A tryptophan on one of the target's helices offered a binder both a broad aromatic face and a hydrogen-bond donor. The target was a bacterial VapC family toxin from a type II toxin-antitoxin system, and the binder was a 67-residue minibinder.

Target sequence: MIFLDTNVLIYASDLESPFHRWSVETIVRHVAGDGAMINPVVLAEICLGDARPEVAADTIRSWGIEIVDLPVACTESCARAYNAFRAARKKTKGPAAPAMPLPDFFIGAHAEVLRIPVATADLGRYRGYFPNLKLLAPSNA

Starting binder: MTKTERELEYFLSQLSPDDKVDVSLDYDKNGKPFFIIFVNDDAYVIKEIDGKATVPSYGFYEFFKNR

Predicted structure:
Amino acid sequence: MIFLDTNVLIYASDLESPFHRWSVETIVRHVAGDGAMINPVVLAEICLGDARPEVAADTIRSWGIEIVDLPVACTESCARAYNAFRAARKKTKGPAAPAMPLPDFFIGAHAEVLRIPVATADLGRYRGYFPNLKLLAPSNA
Amino acid sequence: MTKTERELEYFLSQLSPDDKVDVSLDYDKNGKPFFIIFVNDDAYVIKEIDGKATVPSYGFYEFFKNR
């Protein structure tokens, strides 16, 4: 089982992305293999930018991707990671540092509780906050 | 030769000589083989489901374009 970050779904739908081929292969390989999943946070991020948010869940499921509800058990992991991010951001004072709102930490927290890897083109969103989380990334990330 | 191998041979025989083809082999959680095939930019999978080789195609283009 692999947990898909939002960017994998976005790049799989973007033929011009340098991550397109990797994203498509990652989804297809895991759906055919040991399974691929997202949660409501990933789904909400897809819906936020989508012209047809009412069909997004059905479209994702039609690709063989499971949508799994957030377990309450991930709330402590999510809070710990978010507090570490806030402390690190305050220390660096970098306005160029990417913002990561609290909901983004439920992606890593959910995968950590399930003990499954996260597929992502953005390793920096997880490294340092989820030290036991395995990441799958393209070589050009 | 397995069912998925026979289906792969048939699938490849239907392609144009000008097609750019990339084939890879992987195994599911039960150790059963499946093939991932790119024909140009289109992805296909050959997998045995319920004793039959199947060839689902995947089209991800532009579903999330309006972000």
């Amino acid at each position: 089982m692999i947990f898909l970050d939002t960017n994998v779904l976005i790049y799989a739908s973007d033929l011009e992305s340098p991550f397109h081929r990797w994203s498509v292969e990652t989804i297809v390989r895991h759906v055919a293999g040991d399974g691929a999943m997202i949660n409501p946070v990933v789904l909400a991020e897809i819906c936020l930018g989508d012209a047809r948010p009412e069909v997004a869940a059905d479209t994702i499921r039609s690709w063989g991707i499971e949508i799994v509800d957030l377990p309450v058990a991930c709330t402590e992991s999510c809070a710990r990671a978010y507090n570490a991010f806030r402390a690190a951001r305050k220390k660096t004072k970098g306005p160029a540092a990417p913002a990561m709102p609290l909901p983004d930490f439920f992606i890593g927290a959910h995968a950590e509780v399930l003990r499954i890897p996260v597929a992502t083109a953005d390793l920096g969103r997880y490294r340092g906050y989820f030290p036991n989380l395995k990441l799958l990334a393209p070589s050009n990330a | 030769m397995t069912k998925t191998e026979r289906e792969l041979e048939y699938f490849l025989s239907q392609l144009s000589p000008d097609d750019k083809v990339d084939v890879s082999l992987d195994y599911d959680k039960n150790g059963k083989p499946f093939f991932i095939i790119f024909v140009n930019d289109d992805a296909y999978v050959i997998k045995e489901i319920d004793g039959k080789a199947t060839v689902p195609s995947y089209g991800f283009y532009e579903f999330f374009k309006n972000r």

All structures and effects on binding were computational predictions, not measurements. Each mutant was built from the best binder so far, called the template, and compared with it.

## Mutant 1: positions 26 and 38

The swaps p.Asp26Tyr and p.Phe38Glu replaced a salt-bridge partner of target Arg29 and a ring lying against target Arg21, Val24 and Glu25. Predicted affinity fell sharply, and no reliable complex emerged. Losing the ion pair and placing an acid near Glu25 were both plausible causes.

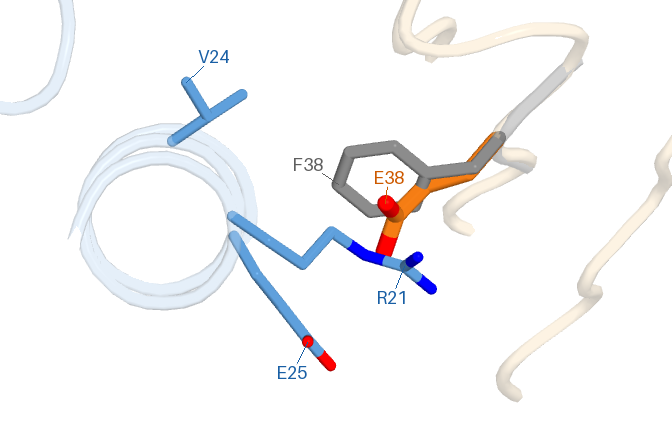
The swap p.Phe38Glu overlaid on the template near target Arg21, Val24 and Glu25, with the old side chain gray, the new one orange and target residues blue. Each close-up shows one of several predicted models, with close polar atoms joined by dashes; the discussion ignores those that don't recur across predictions.

## Mutant 2: positions 45 and 60

Here p.Val45Pro altered a strand residue touching target Val28, and p.Phe60Met a helix residue touching target Ala12, Val24, Ile27 and Trp63. The pair appeared to impair modeled binding severely, leaving the binder's placement uncertain. Proline lacks a backbone NH and may have disrupted the strand.

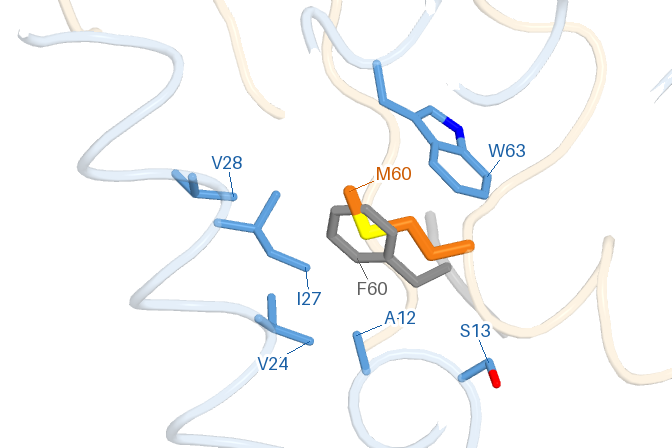
The swap p.Phe60Met near target Ala12, Val24, Ile27 and Trp63.

## Mutant 3: positions 62 and 63

The swap p.Glu62Leu changed a residue without lasting target contact, while p.Phe63Met replaced a ring resting on target Thr59 and Trp63. Computed affinity roughly matched the template's, and the template was kept. Methionine reached the same partners, suggesting that a ring was dispensable.

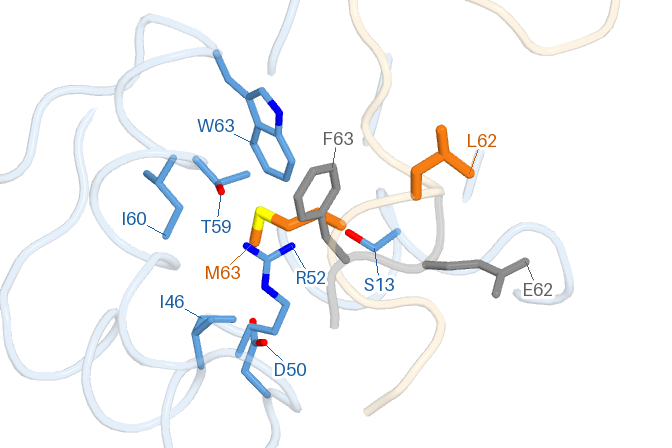
The swaps p.Phe63Met and p.Glu62Leu near target Thr59 and Trp63.

## Mutant 4: positions 4 and 63

This mutant combined p.Thr4Ile, which had no stable contact to lose, with p.Phe63Asp, beside target Thr59 and Trp63. Predicted affinity rose greatly, and both swaps entered the template.

Binder Asp63 hydrogen-bonded to target Trp63, whose indole NH suits a carboxylate. Ile4 made no lasting contact, while binder Val45 lost target Val28 and binder Phe64 lost target Leu9 and Ile46. The new bond was the likelier source of the gain, although neither swap was tested alone.

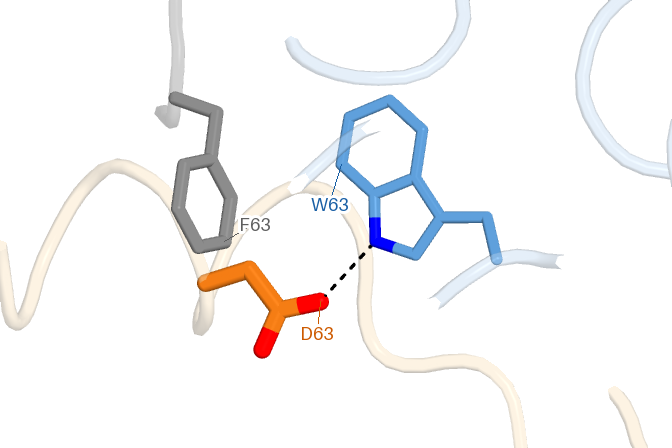
The swap p.Phe63Asp beside target Trp63, with the old binder overlaid on the new pose.

## Mutant 5: positions 38 and 43

The swap p.Phe38Asp removed the ring covering target Arg21, Val24 and Glu25, and p.Ala43Trp enlarged a residue that only grazed target Val24 and Val28. Modeled binding seemed essentially unaffected, so neither was retained. Asp38 formed a salt bridge with Arg21, and Trp43 took over all of the phenylalanine's partners. One ring had apparently substituted for another from the neighboring strand.

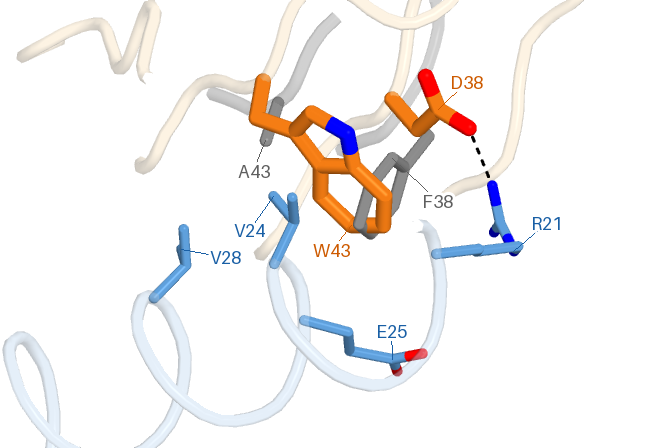
The swaps p.Ala43Trp and p.Phe38Asp near target Arg21, Val24, Glu25 and Val28.

## Mutant 6: positions 34 and 67

Before p.Phe34Ser and p.Arg67Trp, the phenylalanine lay over target Arg29, Ala32 and Gly33. The arginine hydrogen-bonded to target Thr59 and touched the like-charged target Arg52. Expected affinity dropped far below the template's, with no dependable docking. Serine was probably too small to cover the patch, though the bulky tryptophan may also have interfered.

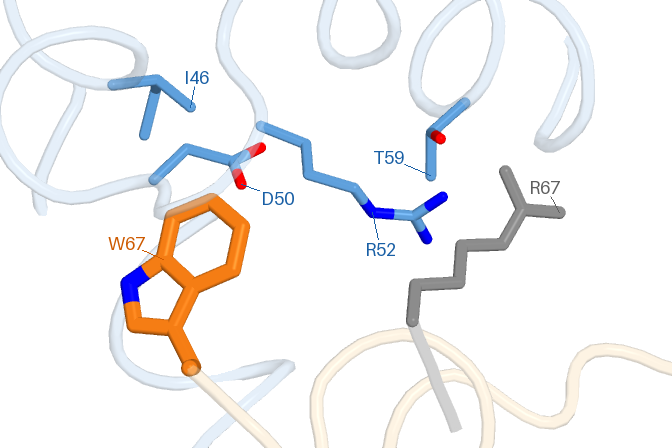
The swap p.Arg67Trp overlaid on the template near target Arg52 and Thr59.

## Mutant 7: positions 38 and 64

The swaps p.Phe38Val and p.Phe64Leu replaced one ring against target Arg21, Val24 and Glu25 and another against target Ser13 and Trp63. Predicted affinity was much lower. Leu64 kept both partners, but Val38 no longer reached Val24. Thinner hydrophobic cover probably outweighed gains elsewhere, including new hydrogen bonds to target His20 and Arg29.

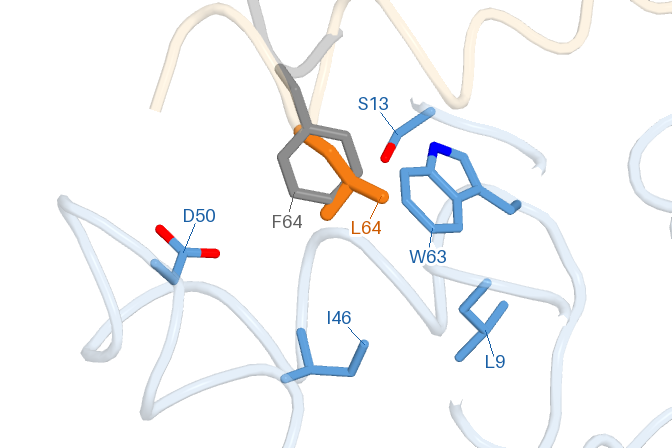
The swap p.Phe64Leu near target Ser13 and Trp63.

## Mutant 8: positions 61 and 63

Here p.Tyr61His changed a ring touching target Leu15, and p.Asp63Phe reversed the swap that had bonded to target Trp63. Together they appeared to weaken modeled binding. His61 still touched Leu15, while Phe63 met target Thr59 and Trp63 without the hydrogen bond. This supported a role for the aspartate, although histidine could have shared the blame.

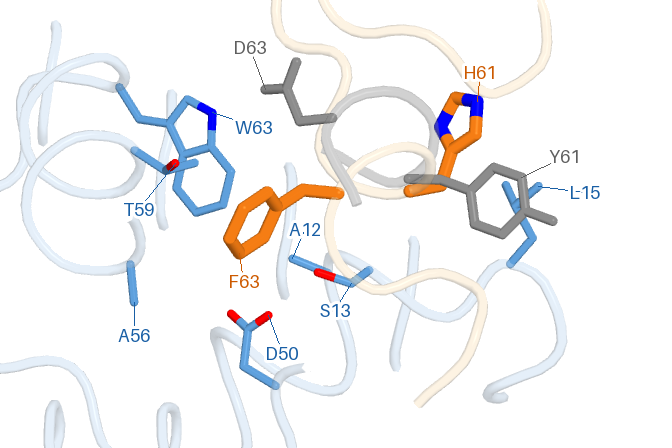
The swaps p.Tyr61His and p.Asp63Phe near target Leu15, Thr59 and Trp63.

## Mutant 9: positions 34 and 38

The swap p.Phe34Tyr added a hydroxyl to the ring over target Arg29, Ala32 and Gly33, and p.Phe38Lys replaced the ring over target Arg21, Val24 and Glu25. Computed affinity decreased steeply, and the complex could not be modeled with confidence. Lysine may have left Val24 uncovered and repelled Arg21, so tyrosine's own effect remained unknown.

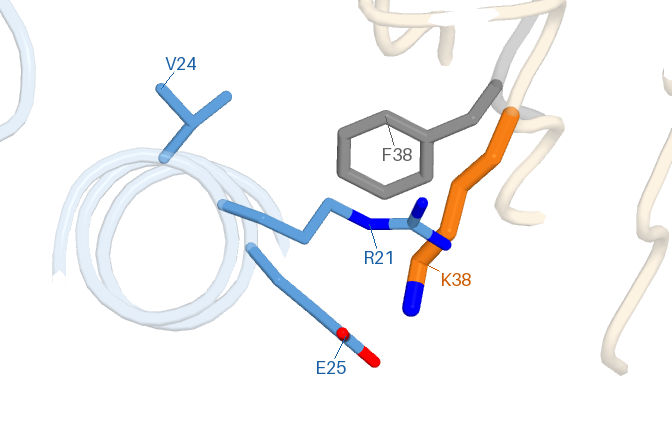
The swap p.Phe38Lys overlaid on the template near target Arg21, Val24 and Glu25.

## Mutant 10: positions 38 and 67

This mutant paired p.Phe38His, against target Arg21, Val24 and Glu25, with p.Arg67Gln, against target Arg52 and Thr59. Predicted affinity ended up far lower. His38 hydrogen-bonded to Glu25 but lost Val24, and Gln67 lost the Thr59 bond, only brushing target Asp50 and Arg52. The new polar contact apparently could not offset these losses.

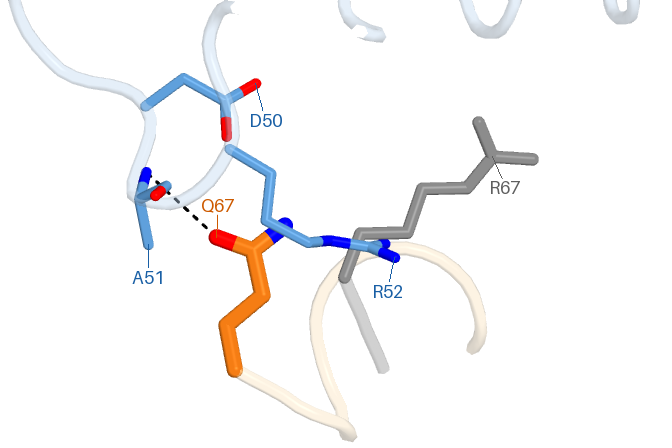
The swap p.Arg67Gln near target Asp50 and Arg52, with the old binder overlaid on the new pose.

## Mutant 11: positions 29 and 34

The swap p.Lys29Ser shortened a loop residue that skimmed target Gly33 and Asp34, while p.Phe34Leu replaced the ring over target Arg29, Ala32 and Gly33. Modeled binding suffered badly, and no trustworthy arrangement was found. Since the lysine made so little contact, the likelier cost was losing a flat ring over the target's small residues.

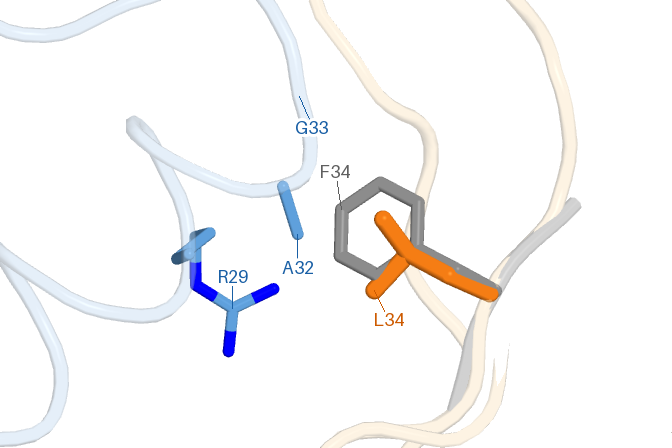
The swap p.Phe34Leu overlaid on the template near target Arg29, Ala32 and Gly33.

## Mutant 12: positions 59 and 64

Here p.Gly59Lys changed a loop residue with no persistent target contact, and p.Phe64Met replaced the ring against target Ser13 and Trp63. Predicted affinity increased, and this mutant became the template. Met64 kept both partners and Lys59 gained none, so the contacts did not explain the improvement. A long, flexible methionine may simply have fitted more easily.

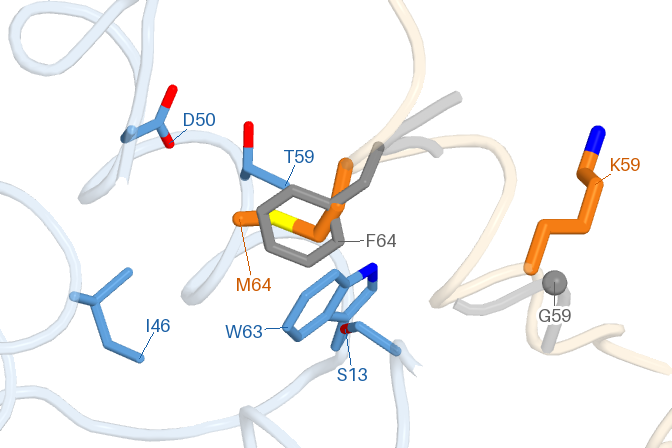
The swaps p.Phe64Met and p.Gly59Lys near target Ser13 and Trp63.

## Mutant 13: positions 26 and 64

The swap p.Asp26Trp removed the acid paired with target Arg29, and p.Met64Ala truncated the side chain touching target Ser13 and Trp63. Expected affinity fell a long way. Trp26 lay against target Glu25 and Arg29 without a salt bridge, while Ala64 lost Trp63 and scarcely reached Ser13. Either loss could have been responsible.

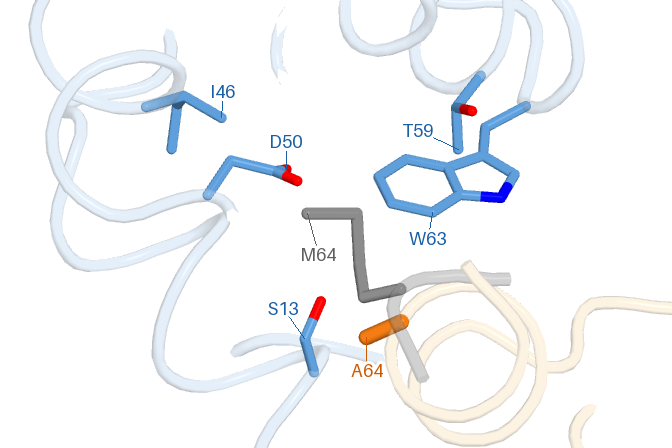
The swap p.Met64Ala near target Ser13 and Trp63.

## Mutant 14: positions 28 and 58

The swaps p.Asp28Asn and p.Tyr58His changed residues touching target Gly33 and Val28, respectively. They appeared to impair modeled binding greatly. Both contacts survived, but binder Lys47 lost its hydrogen bond to the backbone of target Ala32. The aspartate may have helped position that lysine, and histidine offered Val28 a smaller, more polar surface.

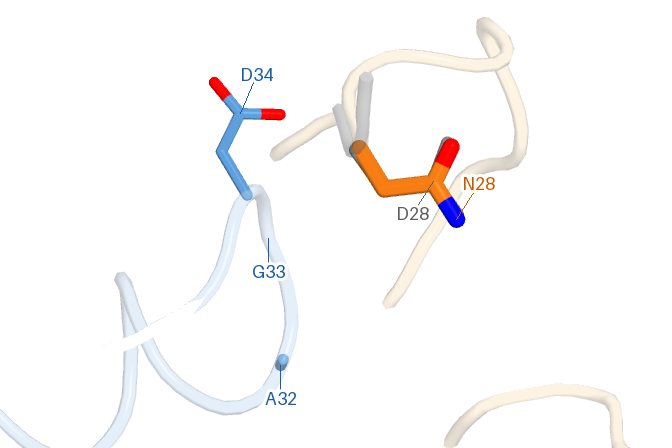
The swap p.Asp28Asn near target Ala32, Gly33 and Asp34.

## Mutant 15: positions 41 and 60

This mutant carried p.Asp41Val, at a loop residue grazing target His20, and p.Phe60Met, at the ring touching target Ala12, Val24, Ile27, Val28 and Trp63. Computed affinity exceeded the template's, and both swaps were kept.

Val41 made a hydrophobic contact with target Leu15, a plausible source of the gain. Met60 retained Ala12, Ile27 and Trp63, while binder Val45 replaced binder Ile36 against target Val28. Methionine's tolerance here pointed to proline as the problem in mutant 2, although the templates differed.

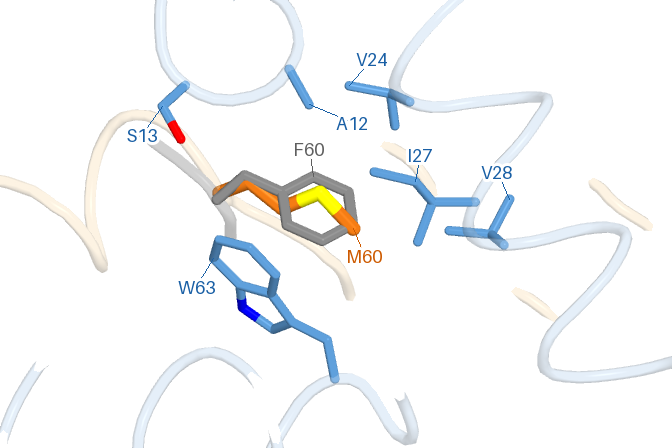
The swap p.Phe60Met near target Ala12, Ile27, Val28 and Trp63.

## Mutant 16: positions 28 and 61

The swap p.Asp28Arg reversed a charge beside target Gly33, and p.Tyr61Trp enlarged the ring against target Ser13 and Leu15. Predicted affinity was left far lower. Trp61 kept both partners and Arg28 hydrogen-bonded to the Gly33 backbone, but binder Lys47 again lost its bond to target Ala32. This recurrence suggested that the aspartate supported that bond.

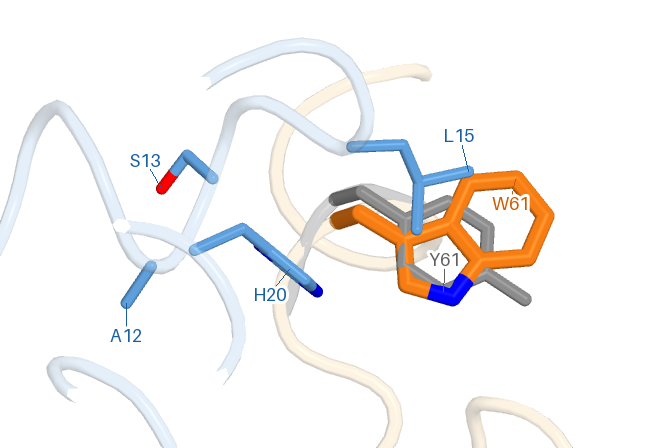
The swap p.Tyr61Trp near target Ser13 and Leu15.

## What the predictions favored

Mutant 15 was the best design overall, with a confidently modeled interface and far stronger predicted binding than the start. It carried p.Thr4Ile, p.Asp41Val, p.Gly59Lys, p.Phe60Met, p.Phe63Asp and p.Phe64Met.

Final binder: MTKIERELEYFLSQLSPDDKVDVSLDYDKNGKPFFIIFVNVDAYVIKEIDGKATVPSYKMYEDMKNR

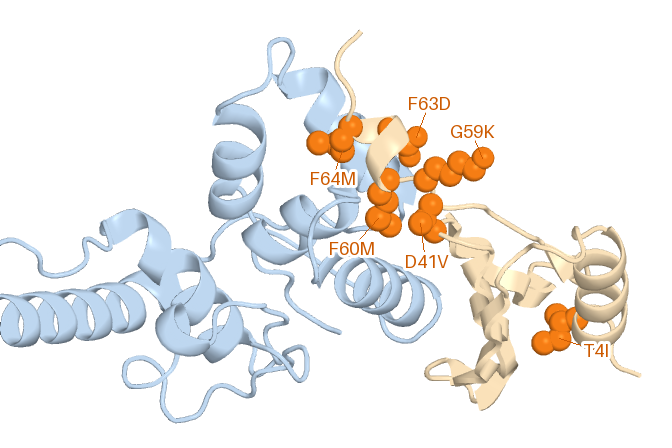
The final complex, with the target pale blue, the binder pale orange and side chains that differ from the start as orange spheres.

Because swaps came in pairs, preferences at single positions remained inferences. Around target Trp63, the predictions favored a hydrogen-bond acceptor at binder position 63 and flexible hydrophobic methionines at 60 and 64. Binder Val41 and Tyr61 covered target Leu15, while binder Val45 and Tyr58 covered target Val28.

On the binder's strands, the predictions favored phenylalanine at 34, over target Ala32 and Gly33, and a large ring over target Val24, supplied from 38 or possibly 43. Acids at 22 and 26 paired with target Arg21 and Arg29, and binder Asp28 seemed to help Lys47 reach the target backbone.

The changes to avoid, on this computed evidence, were removing those rings without replacement, giving up the acids at 26, 28 or 63, truncating position 64, and putting proline into the strand at 45.